# Varying a nanobody against a muconolactone isomerase domain protein

The target was a muconolactone isomerase domain-containing protein from a Saprospiraceae bacterium.

Target sequence: MKNVFLIELELNFSFRNQIQTASRLMNQMLADGQIQIYGISRDLNRMWITTVADSELEVWELVSHLPVESIMDPVITTLNTYNQAINMIFPSVSLN

Starting nanobody, numbered sequentially rather than by an antibody scheme: EVQLVESGGGLVQAGGSLRLSCVASGILSESAILAWYRQPPGNERDWVATIKGEETFYADSVKGRFTVSRDNAKNTLYLQMNSLEPEDTATYYCWDFNRAIWGQGTLVTVSS

Backbone model:
Amino acid sequence: MKNVFLIELELNFSFRNQIQTASRLMNQMLADGQIQIYGISRDLNRMWITTVADSELEVWELVSHLPVESIMDPVITTLNTYNQAINMIFPSVSLN
Amino acid sequence: EVQLVESGGGLVQAGGSLRLSCVASGILSESAILAWYRQPPGNERDWVATIKGEETFYADSVKGRFTVSRDNAKNTLYLQMNSLEPEDTATYYCWDFNRAIWGQGTLVTVSS
Repeated sequence: MKNVFLIELELNFSFRNQIQTASRLMNQMLADGQIQIYGISRDLNRMWITTVADSELEVWELVSHLPVESIMDPVITTLNTYNQAINMIFPSVSLN
Repeated sequence: EVQLVESGGGLVQAGGSLRLSCVASGILSESAILAWYRQPPGNERDWVATIKGEETFYADSVKGRFTVSRDNAKNTLYLQMNSLEPEDTATYYCWDFNRAIWGQGTLVTVSS
């Protein structure tokens, strides 16, 4: 009964002061399996998250634990089709 | 310049009820996503409830006891809190996801 949800967020300017803390949180959520993939735009204005949940309620619970003071205009979409490459290659990103 | 103003907090005995209000100074759009959060003394801010159009979503800890609603004609978000427990003691904030703004908060104290 699980579905895949896409969460799209706008990030306000204050997010720039929270990027390291937010990245730590997002990486922990990846490690715990709470989310499957996340991405933050290079300009730090948008974030996309995919997650597997039984309902939109669980997705809102997830959103509620993000740094809310930085989040605007969340859009939650239930995905009909979800595919990813078997051998994914991610660009190296240095934050230090 | 949109502002959110919470009211209706106070002291109440366990088992009691309160209704919180959050009045927006501007017009709330029909697509607005509005929420209640609470911050217990000495703790982090916790999600309570969200309303998106006519859909409502609740944290497990308040489900069945709290009801979120809105009156668009009055630009007001409500939280009806029933069967209050001491664990519900917190400052309650309303949040507008579309504008990324908080209200000032209203204190609810539930005594045993």

All structures and rankings here were computed by structure prediction, and none was measured in an experiment.

## 1. Lys52Arg

Lys52Arg, in the nanobody's CDR2, ranked far worse than the starting design. The lysine had formed a salt bridge with target Glu56, whereas the arginine variant had no reliable pose. Since the charge was preserved, the bulkier guanidinium group may have been the obstacle.

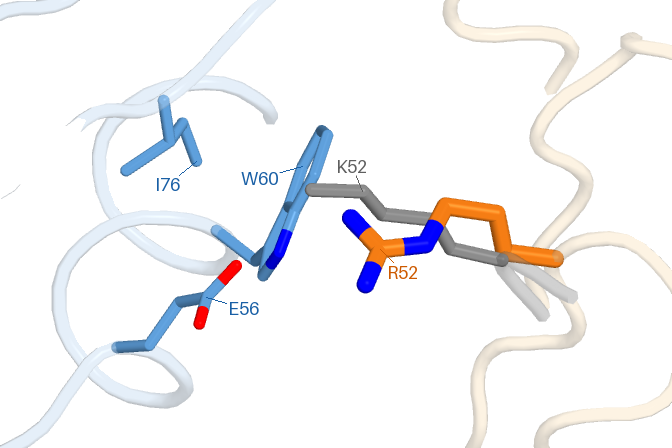
Lys52Arg near target Glu56, Trp60 and Ile76, with the old side chain gray, the new one orange and target residues blue. Only one of the repeated predictions is pictured each time, with dashes for its possible hydrogen bonds; the text counts only contacts that most of the models share.

## 2. Arg99Phe

The CDR3 mutation Arg99Phe also ranked far worse, leaving the complex poorly defined. The arginine had only grazed target Met72, so its contacts did not explain the result.

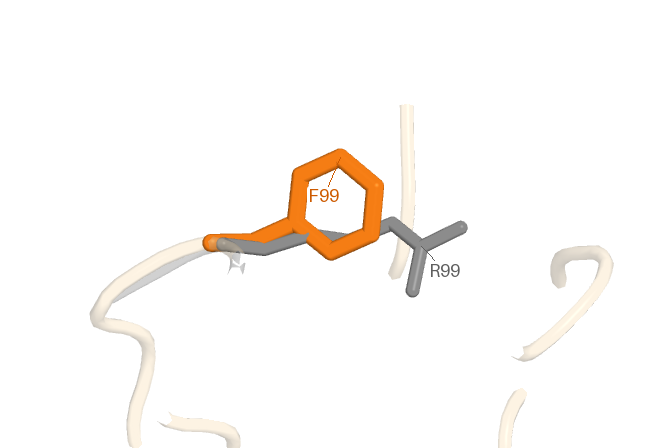
Arg99Phe overlaid on the earlier pose, with no target residue near enough to draw.

## 3. Phe97Asn

With Phe97Asn in CDR3, the design ranked far worse and could not be placed with confidence. The phenylalanine had packed against target Trp60, Val63, Val68, Ile71 and Pro74, while its backbone hydrogen-bonded to that of Asp73. A small polar amide was probably a poor substitute in such hydrophobic surroundings.

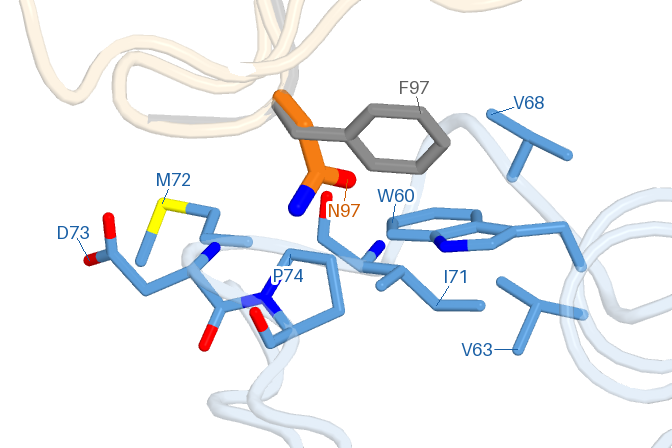
Phe97Asn overlaid on the earlier pose, among target Trp60, Val63, Val68, Ile71 and Pro74.

## 4. Phe97Leu

Phe97Leu ranked far worse as well, again without a dependable pose. Leucine preserved hydrophobicity but, in this background, perhaps could not span the surface that the ring had covered, from target Trp60 to Pro74.

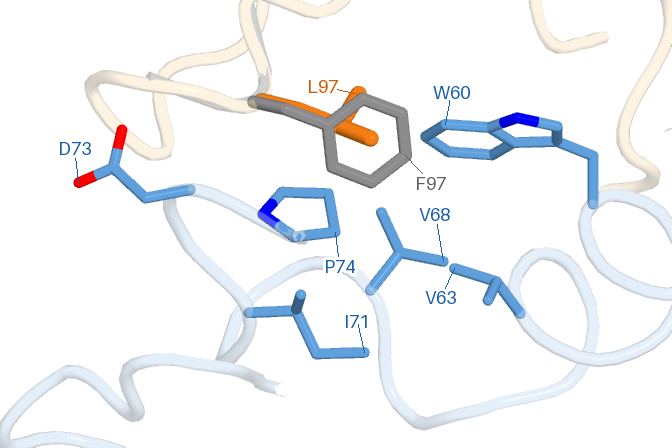
Phe97Leu overlaid on the earlier pose, near target Trp60, Val68 and Pro74.

## 5. Phe97Tyr

Phe97Tyr likewise ranked far worse and yielded no credible complex. Tyrosine added only a hydroxyl, which may have lacked room or a hydrogen-bond partner among the target's nonpolar side chains. The starting design remained the current lead.

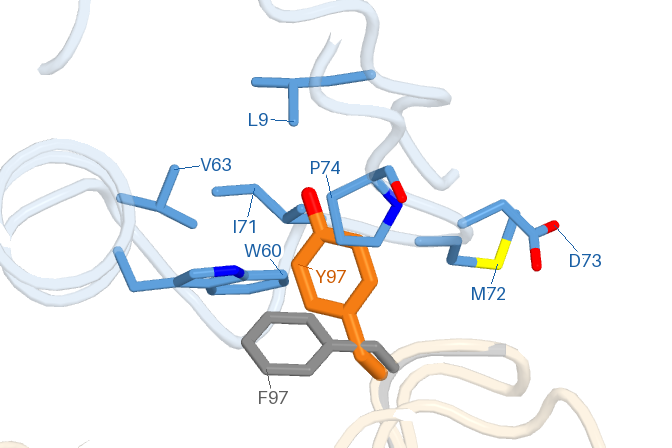
Phe97Tyr overlaid on the earlier pose, near target Leu9, Trp60, Val63 and Pro74.

## 6. Phe57Val

Phe57Val, in CDR2, ranked better and became the current lead. The phenylalanine had rested on target Glu56, Leu57 and Trp60; the valine lay against Glu61 instead.

Other contacts shifted too. Binder Trp47 gained packing with target His65, binder Thr50 a hydrogen bond to target Ser64, and binder Phe97 packing with that same serine. Binder Thr50 and Phe97 stopped packing on target Trp60, as did binder Ala100 on target Met72. Removing the ring apparently let the nanobody settle differently along the target helix.

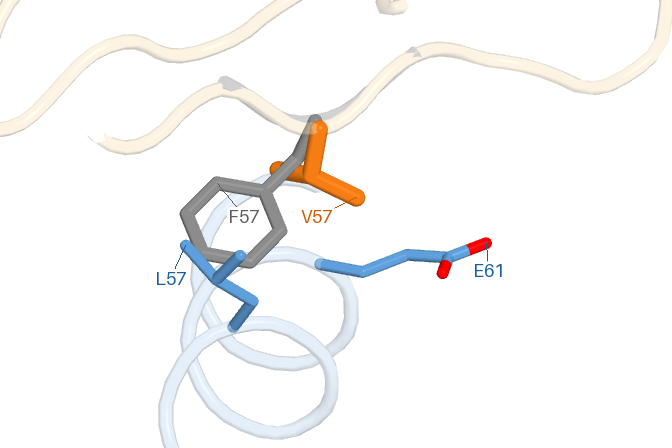
Phe57Val beside target Leu57 and Glu61, with the old binder overlaid on the new pose.

## 7. Phe97Asn

Introduced into the Val57 lead, Phe97Asn ranked far worse. The ring had now been packing against target Val63, Ser64, Val68 and Pro74, and without it no trustworthy pose emerged. This largely nonpolar site still seemed unsuited to an amide.

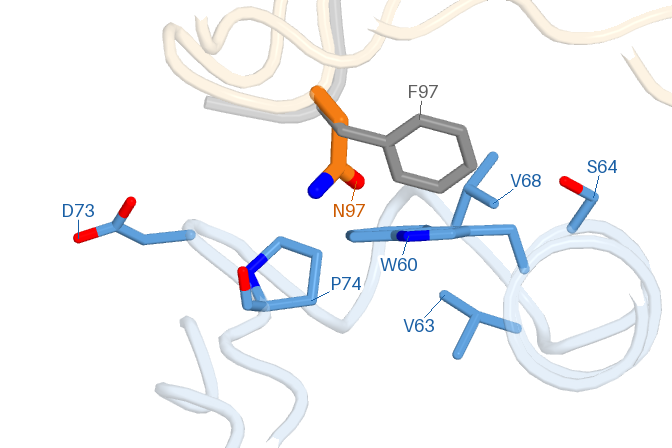
Phe97Asn overlaid on the earlier pose, near target Val63, Ser64, Val68 and Pro74.

## 8. Ala100Ile

The CDR3 variant Ala100Ile ranked worse than the current lead. Alanine had lightly touched target Ile71 and Met72, and isoleucine merely brushed Asn12 and Glu69. Meanwhile, binder Tyr37 in the framework lost its packing on target Val68. The extra bulk thus found no real partner and may have disturbed the fit nearby.

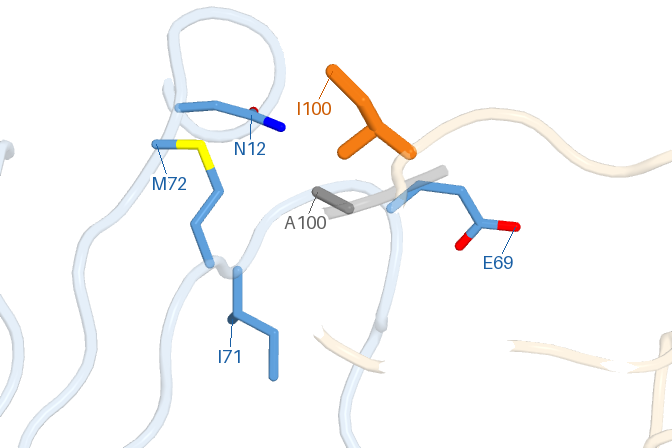
Ala100Ile near target Asn12, Glu69, Ile71 and Met72.

## 9. Ile33Tyr

Ile33Tyr, in CDR1, ranked worse. Isoleucine had packed on target Trp60. Tyrosine kept that contact, hydrogen-bonded to the Trp60 backbone and reached target Val63 and Pro74, while binder Ala100 regained packing on target Met72. These gains did not account for the decline, and showed that a richer set of contacts need not rank better.

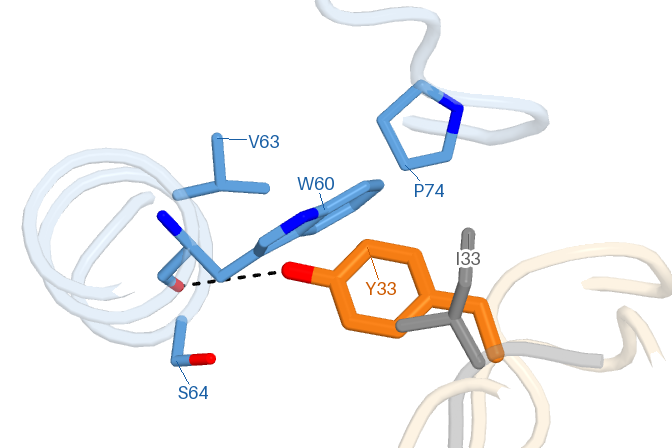
Ile33Tyr beside target Trp60, Val63, Ser64 and Pro74.

## 10. Val57His

Replacing the CDR2 valine through Val57His gave a variant that ranked far worse and had no well-defined pose. Valine had packed against target Glu61. Together with the earlier gain from removing phenylalanine, this suggested that a compact aliphatic group suited the position better than a ring.

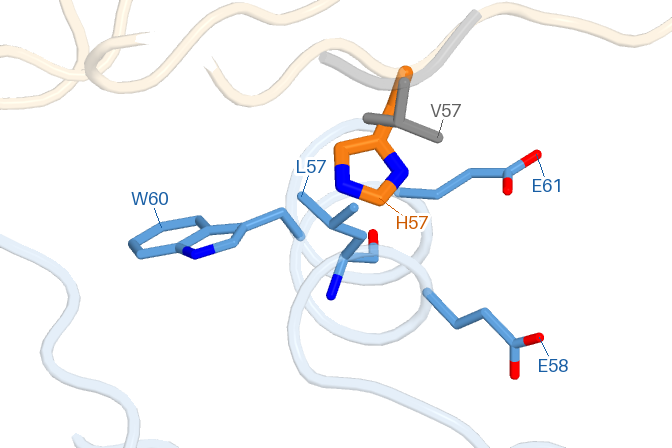
Val57His near target Leu57, Glu58, Trp60 and Glu61.

## 11. Thr50Asn

Thr50Asn, also in CDR2, ranked far worse. Like threonine, asparagine hydrogen-bonded to target Ser64, and it added a bond to the backbone of target Trp60. Binder Tyr37, however, lost its packing on target Val68. The longer side chain may have shifted the framework, although the contacts hardly explained so large a drop.

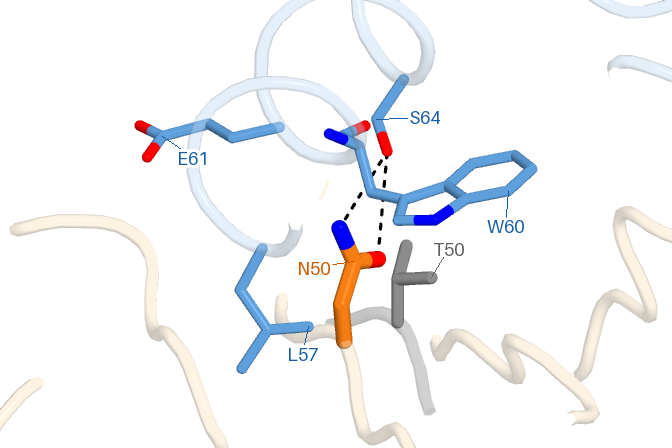
Thr50Asn near target Leu57, Trp60, Glu61 and Ser64.

## 12. Phe97Leu

In the Val57 background, Phe97Leu ranked better and was carried forward. Phenylalanine had contacted target Val63, Ser64, Val68 and Pro74, but leucine packed only on Val68. The backbone hydrogen bond to target Asp73 passed from binder residue 97 to Asn98, and binder Trp95 gained packing on target Glu69. Binder Trp47 lost a hydrogen bond to target Ser64, and binder Trp102 lost its packing on target Val68 and its hydrogen bond to Glu69.

The same mutation had ranked far worse in variant 4, so its effect depended on position 57. Plausibly, the arrangement adopted with Val57 let a smaller side chain seat CDR3 more favorably.

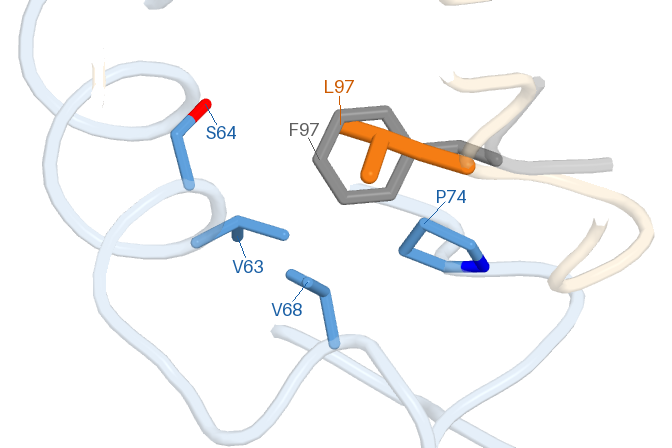
Phe97Leu beside target Val63, Ser64, Val68 and Pro74.

## 13. Leu97Gln

Leu97Gln ranked far worse than the current lead, and its placement on the target was uncertain. Glutamine is close to leucine in size, so polarity was the likelier problem at a position that had packed on target Val68.

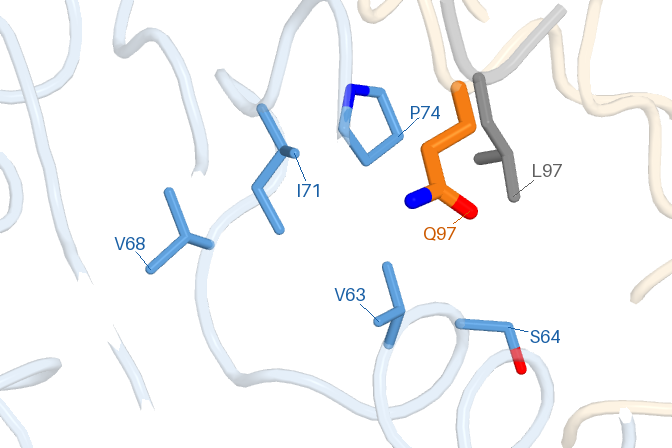
Leu97Gln near target Val63, Val68, Ile71 and Pro74.

## 14. Thr50Val

The variant carrying Thr50Val ranked far worse, with no convincing pose. Valine has nearly the shape of threonine but lacks the hydroxyl for a hydrogen bond to target Ser64. Since asparagine had kept that bond and still fared badly, the position appeared to need both a hydrogen-bonding group and a compact shape.

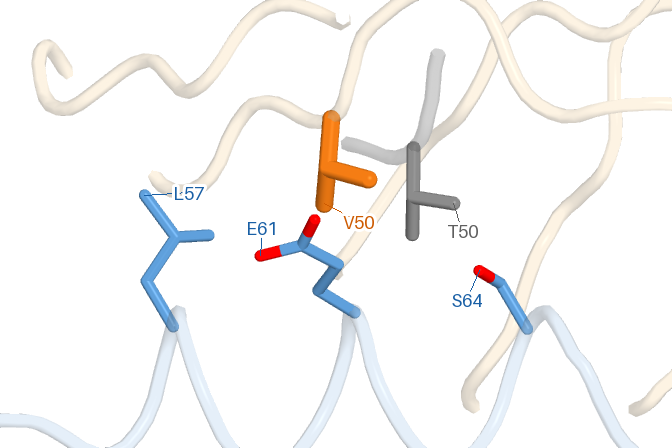
Thr50Val near target Leu57, Glu61 and Ser64.

## 15. Lys52Val

Lys52Val ranked far better and became the current lead. The lysine had formed a salt bridge with target Glu56 and packed on Trp60; valine kept only the packing. Binder Ile33 gained contact with target Pro74, and binder Trp47 recovered its hydrogen bond to target Ser64.

The salt bridge was therefore dispensable in this background. A short hydrophobic side chain probably fitted against the target's indole ring better than a long charged one, consistent with the earlier result for arginine.

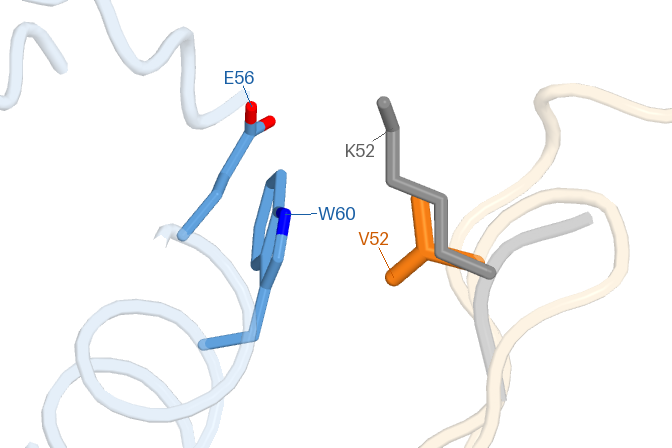
Lys52Val beside target Glu56 and Trp60.

## 16. Ala100Phe

Ala100Phe ranked far worse and left the pose unresolved. Alanine had made only glancing contacts with target Asn12, Val68, Glu69, Ile71 and Met72. As isoleucine had also ranked worse here, there was probably little usable space beside these target loops.

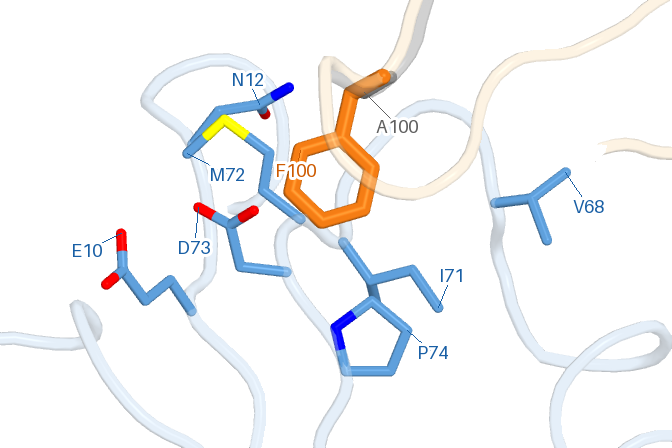
Ala100Phe overlaid on the earlier pose, near target Asn12, Val68, Ile71 and Met72.

## 17. Leu97Arg

With Leu97Arg, the design ranked far worse and no reliable complex was predicted. A long, charged side chain replaced the leucine that had packed on target Val68. As with asparagine and glutamine, burying a polar group here was probably costly.

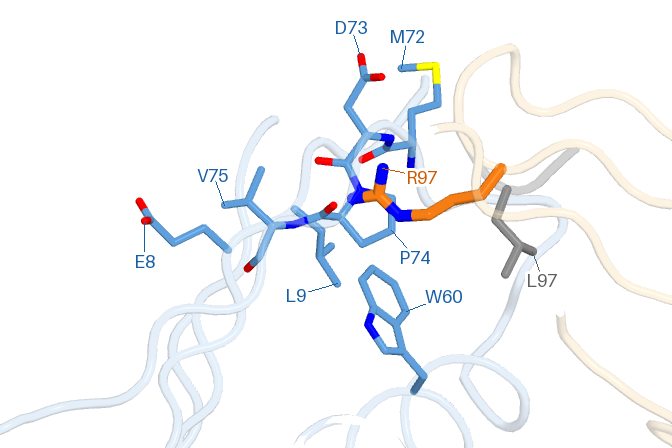
Leu97Arg overlaid on the earlier pose, near target Glu8, Trp60, Asp73 and Pro74.

## 18. Leu97Phe

The reversion Leu97Phe ranked far worse. Where leucine had packed only on target Val68, the ring again also reached Val63, Ser64 and Pro74, and the backbone bond to target Asp73 moved from binder Asn98 back to residue 97. Binder Val57 lost its packing on target Glu61, and binder Trp95 its packing on target Glu69. The ring seemed to gain local contacts at the expense of the wider fit.

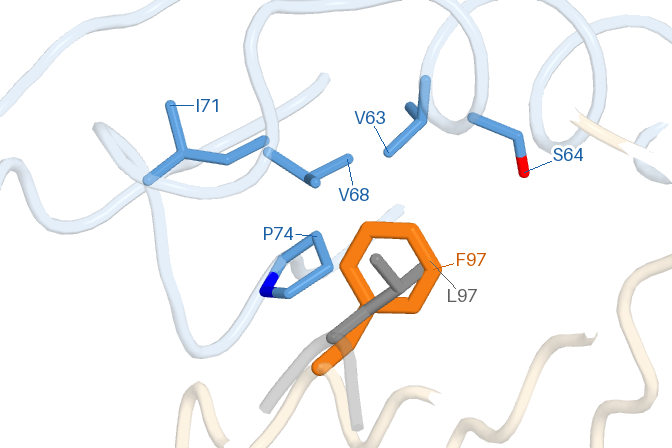
Leu97Phe beside target Val63, Ser64, Val68, Ile71 and Pro74.

## The final design

The best design was variant 15, which combined Phe57Val, Phe97Leu and Lys52Val. It ranked far better than the starting nanobody, and its interface was predicted with confidence.

Final sequence: EVQLVESGGGLVQAGGSLRLSCVASGILSESAILAWYRQPPGNERDWVATIVGEETVYADSVKGRFTVSRDNAKNTLYLQMNSLEPEDTATYYCWDLNRAIWGQGTLVTVSS

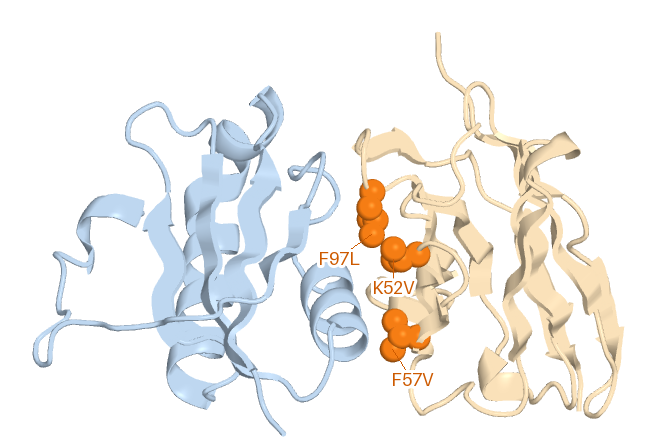
The final complex, with the target pale blue, the binder pale orange and the side chains that differ from the start as orange spheres.

## What the predictions favored for this target

The modelled site comprised a helical face, from target Leu57 to His65, and the loop from Val68 to Pro74. Along the helix, the predictions favored compact aliphatic side chains: binder Ile33 and Val52 against target Trp60, and binder Val57 against target Leu57 and Glu61. Position 50 was best served by threonine, hydrogen-bonded to target Ser64.

At the loop, position 97 needed a hydrophobic side chain against target Val68, with leucine preferred once position 57 was valine. Binder Trp95 packed on target Val68 and Glu69, and binder Asn98 made a backbone hydrogen bond with target Asp73. The framework also took part, although it was never varied: binder Trp47 lay on the helix, Tyr37 packed on target Val68, and Arg45 and Trp102 engaged target Glu69 through a salt bridge and packing, respectively.

The predictions disfavored rings at binder positions 33 and 57, long charged side chains at 52, polar groups at 97, added bulk at 100 and phenylalanine in place of Arg99. Overall, they favored modest side chains that fitted together over larger ones that made more contacts individually.